How can a small protein hold on to a surface that is partly exposed strand, partly oily patch and partly positive charge? That is the problem posed by this target, a glutamine amidotransferase from Actinomycetes. Its strands offer backbone groups that need hydrogen-bonding partners. Between them lie oily residues such as A20, L48 and L130, and charged ones such as R17, R26, R43 and K146. A binder has to satisfy all three kinds of neighbor at once.

The binder here is a 63-residue miniprotein that lays its own strands alongside the target's. Every structure and every outcome below is computed; no laboratory measurement of binding supports any of them.

Target sequence: MPIWADPNLPELAGSIRSGAVVAAVRNGTTGMPYGEGAVAPFRSGEWLFSHNGRVPGWPDSMVKLAEQLPTADLLGLDASVDSALVFALIRHRMAGHTDPEDAVVSVVQDVEAAAPGSRLNLLLTNGTHLIATTWTHSLHVHRTDKSITVASEPFGAETGWTEVPDRTLLVATATTLQLTPMEGPA

Starting binder sequence: MKITLAAIEPKDPKDKDTEIKFENEDTGETVTVKPGGTIAILSDNDDIRITVKNLNGKLKIEV

Folding the sequences together gives this model.
């Protein structure tokens, strides 16, 4: 169940425990209006998704890719923003039996081809597997024996963080990590 | 396994004090996400504790 806290509460004590988290604190300097529609990160079924970046020329640049989706999927977008369409494309390909990592990579490549200069740092997880990409923005990893953290900045501790190279696919579980270079548009 | 989505929309676009803190209960290690930040964490167990500090905005938490 979504929980909306009173904006004047100074602290919400940690009564929530989780084995997997996707979180974002929105930067107030973005161009998006506050209070509209769904707030990223997005959820669909077992999947949580976050997009750090933007697609140049949205929405016009994405029209051809959007045509791959059934009309119901377009009407059902989480919000009228580039990130919601990116997530919808990934979900559509996974529904067509493409493995999640392949769905993510192919969508990044297709979006870059349709909109050169796209910024497509994606995070996708079902709680067991984490798939992430670097595509223009920074990404950092911190690991313990039993956990993995992937973040836009090396938040907190200055040691133990490794920067992920640009144009890289990250596939991980709580205990495993694989980095694979991604190629540009096919 | 519990999967938690958390999103904060600061009420003041210039707010730099709103944070989400995550703590690994086994190790005591913490990570704090500041405005503009994104994070994903996977753990073997449900051992990530979520604390929100200095909230001046909307908080969405789904489990």
């Amino acid at each position: 169940m979504p929980i909306w806290a009173d904006p004047n509460l100074p602290e919400l004590a940690g009564s929530i425990r989780s084995g997997a988290v996707v979180a974002a604190v929105r930067n107030g300097t973005t161009g998006m209006p506050y209070g509209e529609g769904a707030v990223a990160p997005f959820r669909s079924g077992e999947w949580l998704f976050s997009h750090n970046g933007r697609v140049p020329g949205w929405p016009d640049s994405m029209v051809k890719l959007a045509e791959q989706l059934p009309t119901a999927d377009l009407l059902g977008l989480d919000a009228s923003v580039d990130s919601a369409l990116v997530f919808a494309l990934i979900r559509h390909r996974m529904a067509g039996h493409t493995d999640p990592e392949d769905a993510v990579v192919s969508v990044v490549q297709d979006v870059e081809a349709a909109a050169p200069g796209s910024r497509l740092n994606l995070l996708l997880t079902n709680g067991t597997h984490l798939i992430a990409t670097t595509w223009t923005h920074s990404l950092h990893v911190h690991r313990t024996d039993k956990s993995i953290t992937v973040a836009s900045e090396p938040f907190g501790a200055e040691t133990g963080w490794t920067e992920v190279p640009d144009r890289t696919l990250l596939v991980a579980t709580a205990t495993t990590l694989q980095l694979t270079p991604m190629e540009g548009p096919a | 396994m519990k999967i938690t989505l958390a999103a904060i929309e600061p009420k003041d676009p210039k707010d730099k004090d709103t944070e989400i803190k995550f703590e690994n209960e086994d190790t005591g290690e913490t990570v704090t996400v500041k405005p503009g930040g994104t994070i994903a964490i996977l753990s073997d167990n449900d051992d990530i504790r979520i604390t929100v500090k200095n909230l001046n905005g909307k908080l969405k938490i789904e489990v």

Each trial changes one or two binder residues in the best design so far. Try to guess each result before reading on.

Binder residue I3 sits in the first strand. What does the slightly smaller valine do there, in the swap I3V? It is computed to be favorable, and V3 is carried forward. I3 rests against the target's A20, L48 and G127; V3 keeps A20 and L48 but loses G127. Valine is still oily, so it probably suits the two neighbors it keeps, though these contacts alone don't explain the gain.

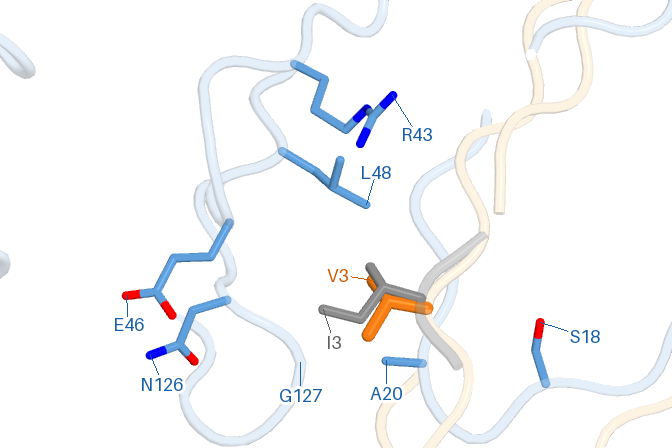
Close-up of I3V, with the old side chain gray, the new one orange and the target's residues blue, among them A20, L48 and G127. Only one of the repeated predictions is pictured each time, with dashes for its possible hydrogen bonds; the text goes by what most predictions agree on, which may be fewer bonds.

Binder residue L42 lies in the fourth strand. Could an aromatic ring fill its place, as in L42F? Predicted binding is much weaker, so L42 stays. The leucine touches the target's A20, G127, H129, L130, I148, T173 and A174. The phenylalanine gives up I148 and T173 and reaches T125 and T128 instead, while its backbone bonds with I148 survive. Farther off, binder K2 loses its backbone bonds with the target's G19 and A20. The likely reason is size: the ring seems too bulky for a space that leucine fills.

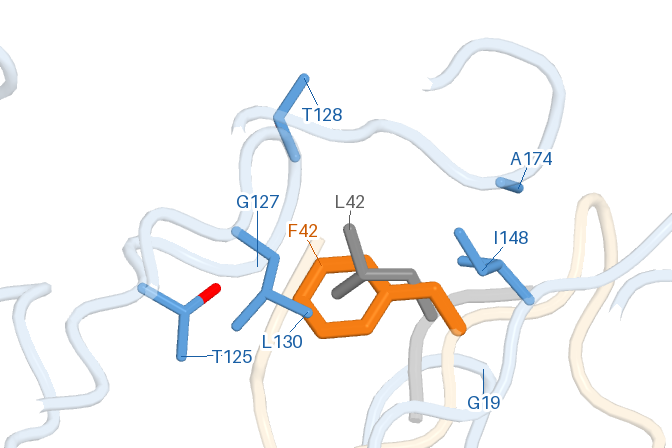
Close-up of L42F, with the target's G127, L130, I148 and A174 among the residues drawn.

Two binder loop residues change together in D17K + D44L. Does trading one acid for a base and the other for an oily side chain help? The pair outperforms the best design so far in silico, and both swaps are kept. Residue 17 has no lasting contact with the target before or after. D44 lies against the target's K146 and shares backbone bonds with it; L44 keeps all of that and adds A174 and T175. The extra oily contact with A174 may help, but the trial cannot separate the two swaps.

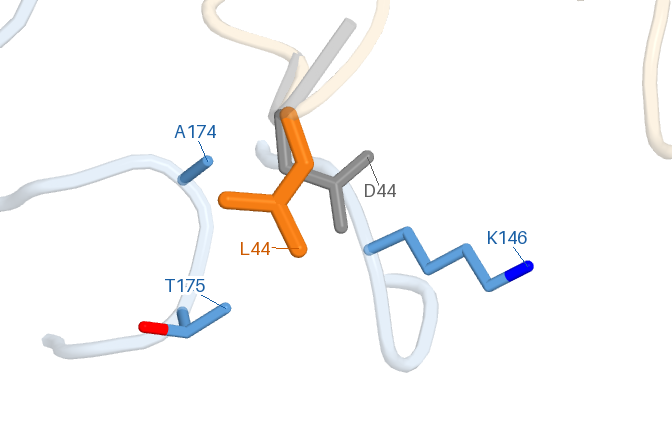
Close-up of D44L, with the target's K146, A174 and T175.

What about T30R + L59F, which places a long charged side chain in the binder's third strand and a ring in its sixth? The predicted effect is negative, and neither swap is kept. T30 only grazes the target's F155, and R30 loses even that. L59 shares backbone bonds with the target's A5; F59 rests against L12 instead, without those bonds. Their loss is a plausible cost, but the two swaps are not tested apart.

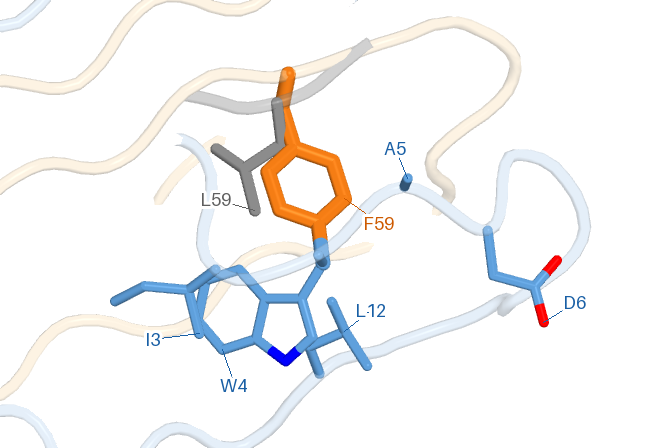
Close-up of L59F, with the target's A5 and L12 among the residues drawn.

Now two small changes: A7S in the binder's first strand and I61V in its sixth. Do such modest swaps matter? Together they underperform in silico, so A7 and I61 remain. The direct contacts hardly move. Residue 7 still lightly touches the target's A24, V39, A40 and P41, and residue 61 still rests against I16 and pairs with I3 through the backbone. Serine is more polar and valine less oily than what they replace, which may matter here, but the contacts give no clear explanation.

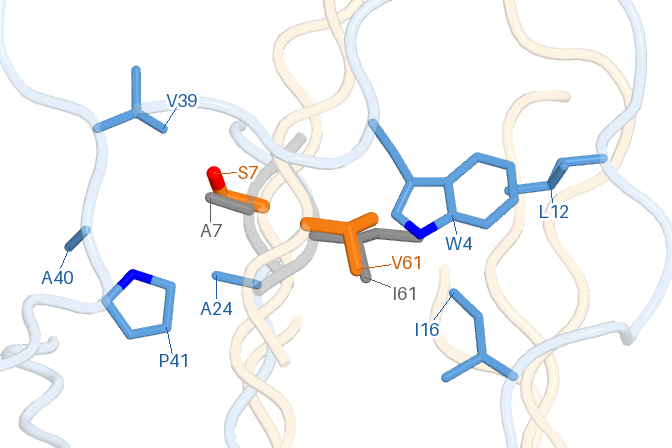
Close-up of I61V and A7S, with the target's I16, A24, V39, A40 and P41 among the residues drawn.

Binder residue T4 is in the first strand. Would a purely oily side chain, T4I, serve better? The swap is computed to be strongly unfavorable, and T4 stays. The threonine side chain hydrogen-bonds to the target's S18, while its backbone pairs with A20 and V22. Isoleucine keeps the backbone pairing and touches I16 and S18, but it cannot make the side-chain hydrogen bond. That lost bond is the likeliest cost. Binder K2 also loses its backbone bonds with the target's G19 and A20.

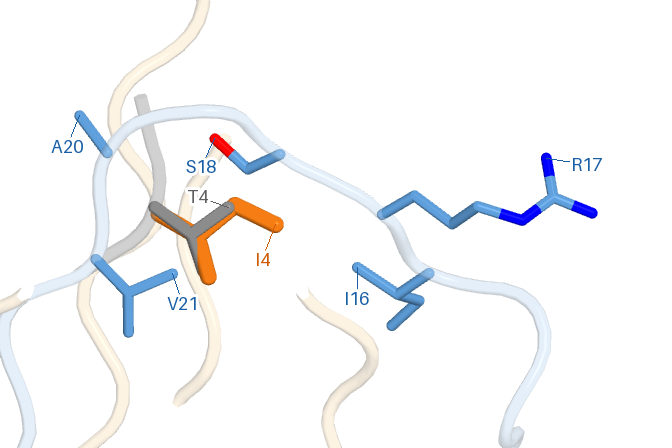
Close-up of T4I, with the target's I16, S18, A20 and V21 among the residues drawn.

Position 3 of the binder returns, this time with its valine changed back to isoleucine: V3I. Does the reversal cost anything now? The predicted effect is close to neutral, and V3 is retained. Both side chains rest against the target's A20, L48 and G127. Since the two are similar in shape and equally free of charge, it seems reasonable that either is tolerated in this setting.

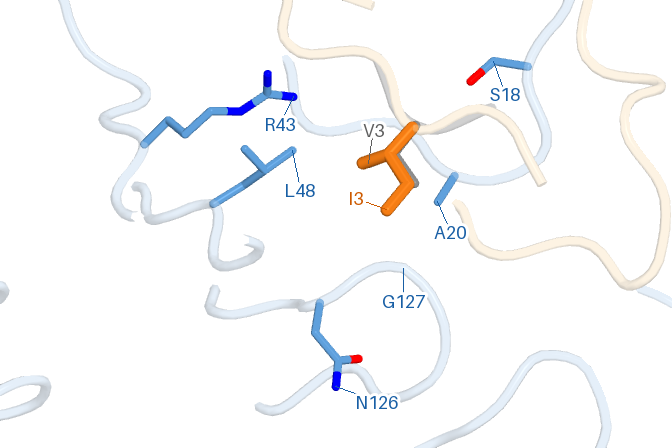
Close-up of V3I, with the target's A20, L48 and G127 among the residues drawn.

And if that same first-strand position takes a much larger side chain, V3Y? Predicted binding is far weaker, and V3 stays. Tyrosine actually touches more of the target, adding R43 and N126 to A20, L48 and G127. Yet binder K2 loses its backbone bonds with G19 and A20, and binder L5 loses its contact with F42. The ring's bulk probably disturbs the neighboring strand, so more contact at one position need not mean a better interface.

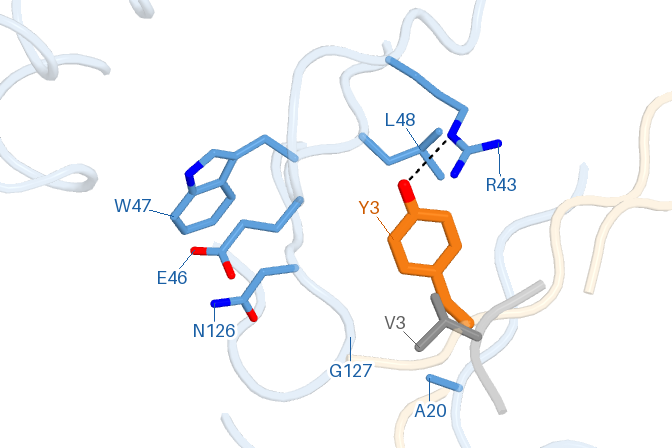
Close-up of V3Y, with the target's A20, R43, L48, N126 and G127 among the residues drawn.

Binder residue E29 lies in the third strand. What follows from removing its charge, E29N? Nothing much: the design is predicted to perform about as well as before, and E29 is kept. The glutamate only grazes the target's H142 and T144, and the asparagine rests against E158 instead. One weak contact gives way to another, which fits the small effect.

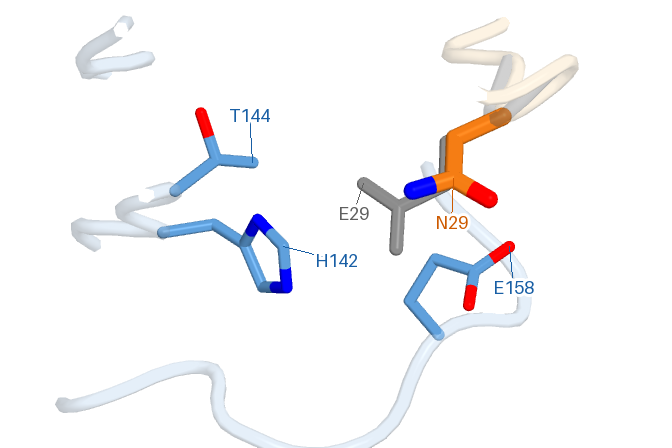
Close-up of E29N, with the target's H142, T144 and E158.

Next come K2D + G36F, a charge reversal in the binder's first strand and a large ring in place of a glycine in its fourth. Can the design absorb both? It underperforms badly in silico, and neither swap is carried forward. Before the change, K2 forms backbone bonds with the target's G19 and A20, and G36 does the same with V25. Afterward, the model cannot place either residue reliably, so no new contacts can be read. Phenylalanine brings bulk where glycine has no side chain, a possible cause, but K2D may matter as much.

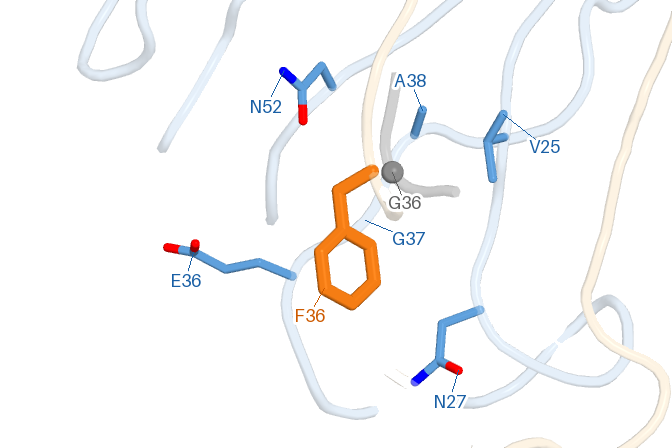
Close-up of G36F, with the target's V25 and N27 among the residues drawn.

Then V52A + G57F: a smaller side chain in the binder's fifth strand and another ring for a glycine, now in its sixth. Which way does this go? The pair is computed to be highly unfavorable, and both original residues stay. A52 keeps the backbone pairing that V52 has with the target's L12. G57 lightly touches A5, P7 and Y34, whereas F57 has no lasting contact. The added ring may be hard to accommodate, but the trial does not isolate it.

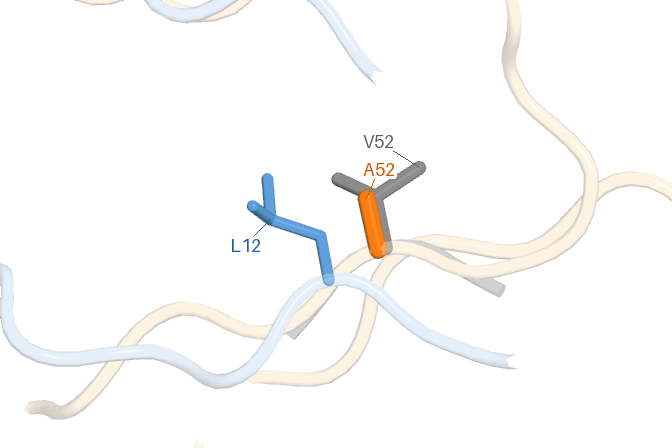
Close-up of V52A, with the target's L12.

Binder residue E9 is in the first strand and I20 in the second. How does E9N + I20L fare? Predicted binding is weaker, and neither is kept. The E9 side chain forms a salt bridge with the target's R26 and a hydrogen bond to the backbone of G35. N9 bonds to N27 and pairs through its backbone with R26 and G28. L20 gains a firmer contact with V25. Asparagine carries no charge, so it cannot replace the salt bridge, a likely part of the loss. The strand's far end changes too: binder M1, rather than K2, now pairs with G19 and A20.

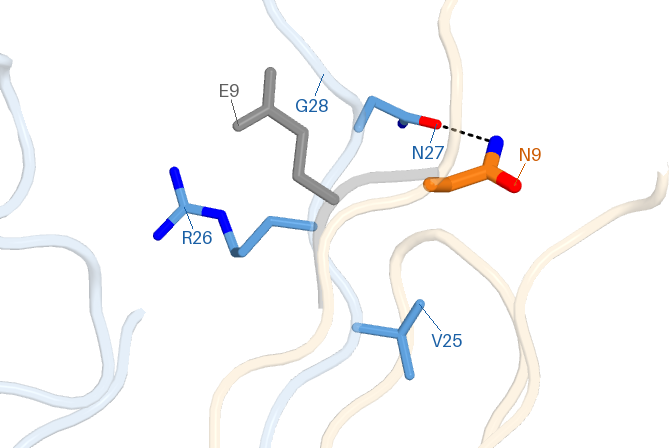
Close-up of E9N, with the old binder laid onto the new pose and the target's V25, R26, N27 and G28.

Since the first test of L42F, the binder has gained K17 and L44. Does the same fourth-strand swap behave differently in this new setting? It does not: the predicted effect is again strongly negative, and L42 stays. As before, the ring loses the target's I148 and T173 as side-chain neighbors and gains T125 and T128, while K2's backbone bonds with G19 and A20 disappear. The repeat supports the inference that leucine's size suits this place better.

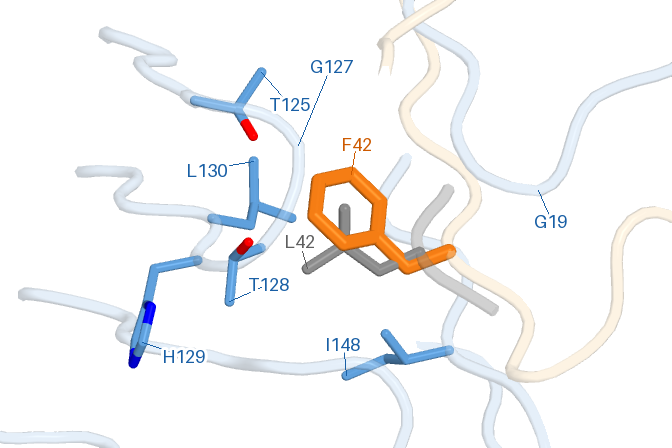
Close-up of L42F in the updated design, with the target's T125, G127, T128, L130 and I148 among the residues drawn.

What if binder residue K2, near the start of the first strand, becomes proline, K2P? The swap is computed to be unfavorable, and K2 remains. Lysine's backbone pairs with the target's G19 and A20; proline only brushes A20. Proline's rigid ring suits strand pairing poorly, which probably explains the missing bonds.

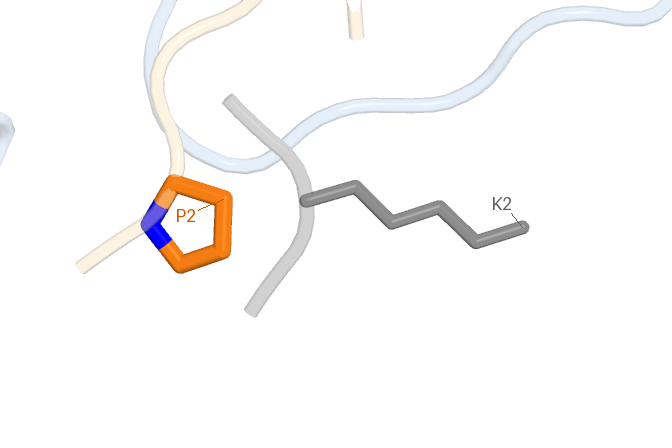
Close-up of K2P, with the old binder laid onto the new pose and no target residue close enough to be drawn.

Binder residue E62 sits in the sixth strand. What does reversing its charge do, in E62K? The design is predicted to bind much more weakly, and E62 is kept. Glutamate touches the target's P2 and forms a salt bridge with R43. Lysine still touches P2, but it is positive, like R43, so repulsion probably replaces attraction.

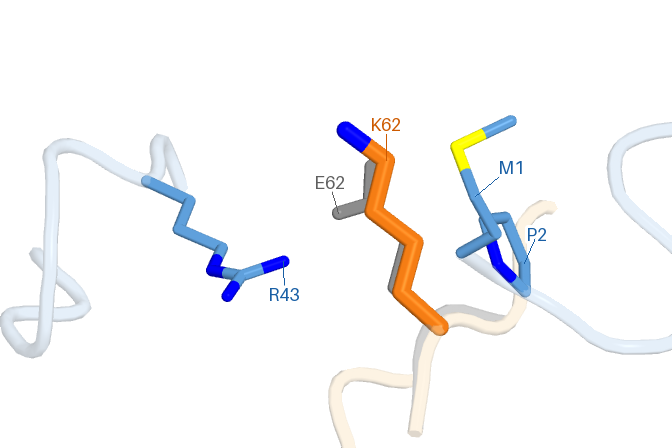
Close-up of E62K, with the target's M1, P2 and R43.

Binder residue D47 begins the fifth strand. Does it matter if its acid becomes a small neutral group, D47S? This swap outperforms the best design so far in silico, and S47 is carried forward. Both residues share backbone bonds with the target's S18. Elsewhere, binder E29 gains a hydrogen bond to H142 and I48 touches S18 and G19, while I50 loses its contact and backbone bonds with I16. D47's charge has no salt-bridge partner on the target, so shedding it may be helpful, though the contacts do not settle the matter.

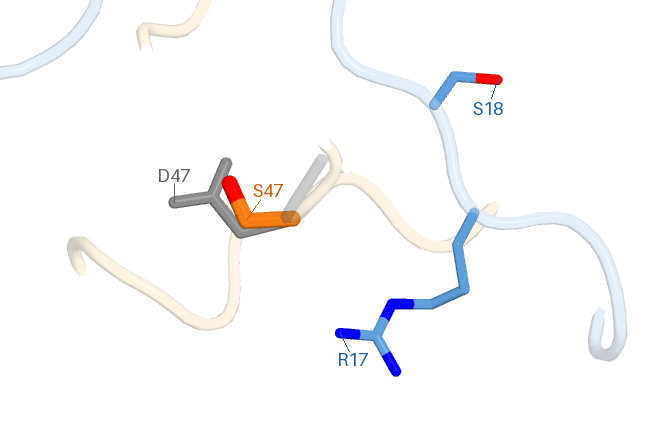
Close-up of D47S, with the target's R17 and S18.

Finally, A6I + L55P puts a larger oily side chain in the binder's first strand and a proline in a loop. Is there more to gain? The computed change is negligible, so A6 and L55 stay. I6 keeps the backbone pairing with the target's V22 and A24 and adds contact with A23. P55 trades light touches on A5, D6, P7 and N8 for contact with L9, P10 and E11. Small gains and losses elsewhere may offset each other.

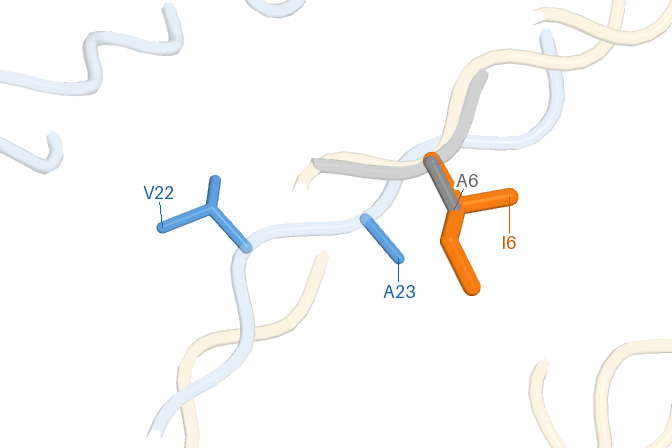
Close-up of A6I, with the target's V22 and A23.

The best design overall therefore carries I3V, D17K, D44L and D47S, and it is predicted to be far better than the starting binder.

Best binder sequence: MKVTLAAIEPKDPKDKKTEIKFENEDTGETVTVKPGGTIAILSLNDSIRITVKNLNGKLKIEV

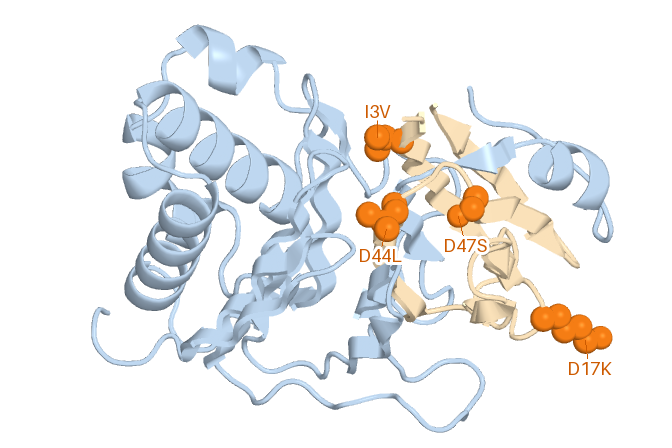
The whole final complex, with the target pale blue, the binder pale orange and the side chains that differ from the start shown as orange spheres.

What does this target want from a binder? The predictions favor a first strand that pairs cleanly with the target's strand from G19 to R26. Position 2 needs a residue that allows backbone pairing, so proline is best avoided. Position 3 takes a modest oily side chain, valine or isoleucine, but not tyrosine. Position 4 calls for threonine, whose side chain reaches S18.

In the fourth strand, position 42 favors leucine over phenylalanine in both settings tried. Next to it, leucine at position 44 looks useful beside A174, although it was tested only together with D17K. At position 47, neutral serine is favored over aspartate.

Charge should be placed where it has a partner. Glutamate at position 62 suits the target's R43, and lysine there does not. Glutamate at position 9 appears to suit R26, with some doubt because its replacement came with I20L. Large rings in place of the glycines at 36 and 57 also look risky, but each was tried only alongside another swap. Above all, the predictions favor side chains that fit without disturbing the strand pairing, even when a bulkier one would touch more of the target.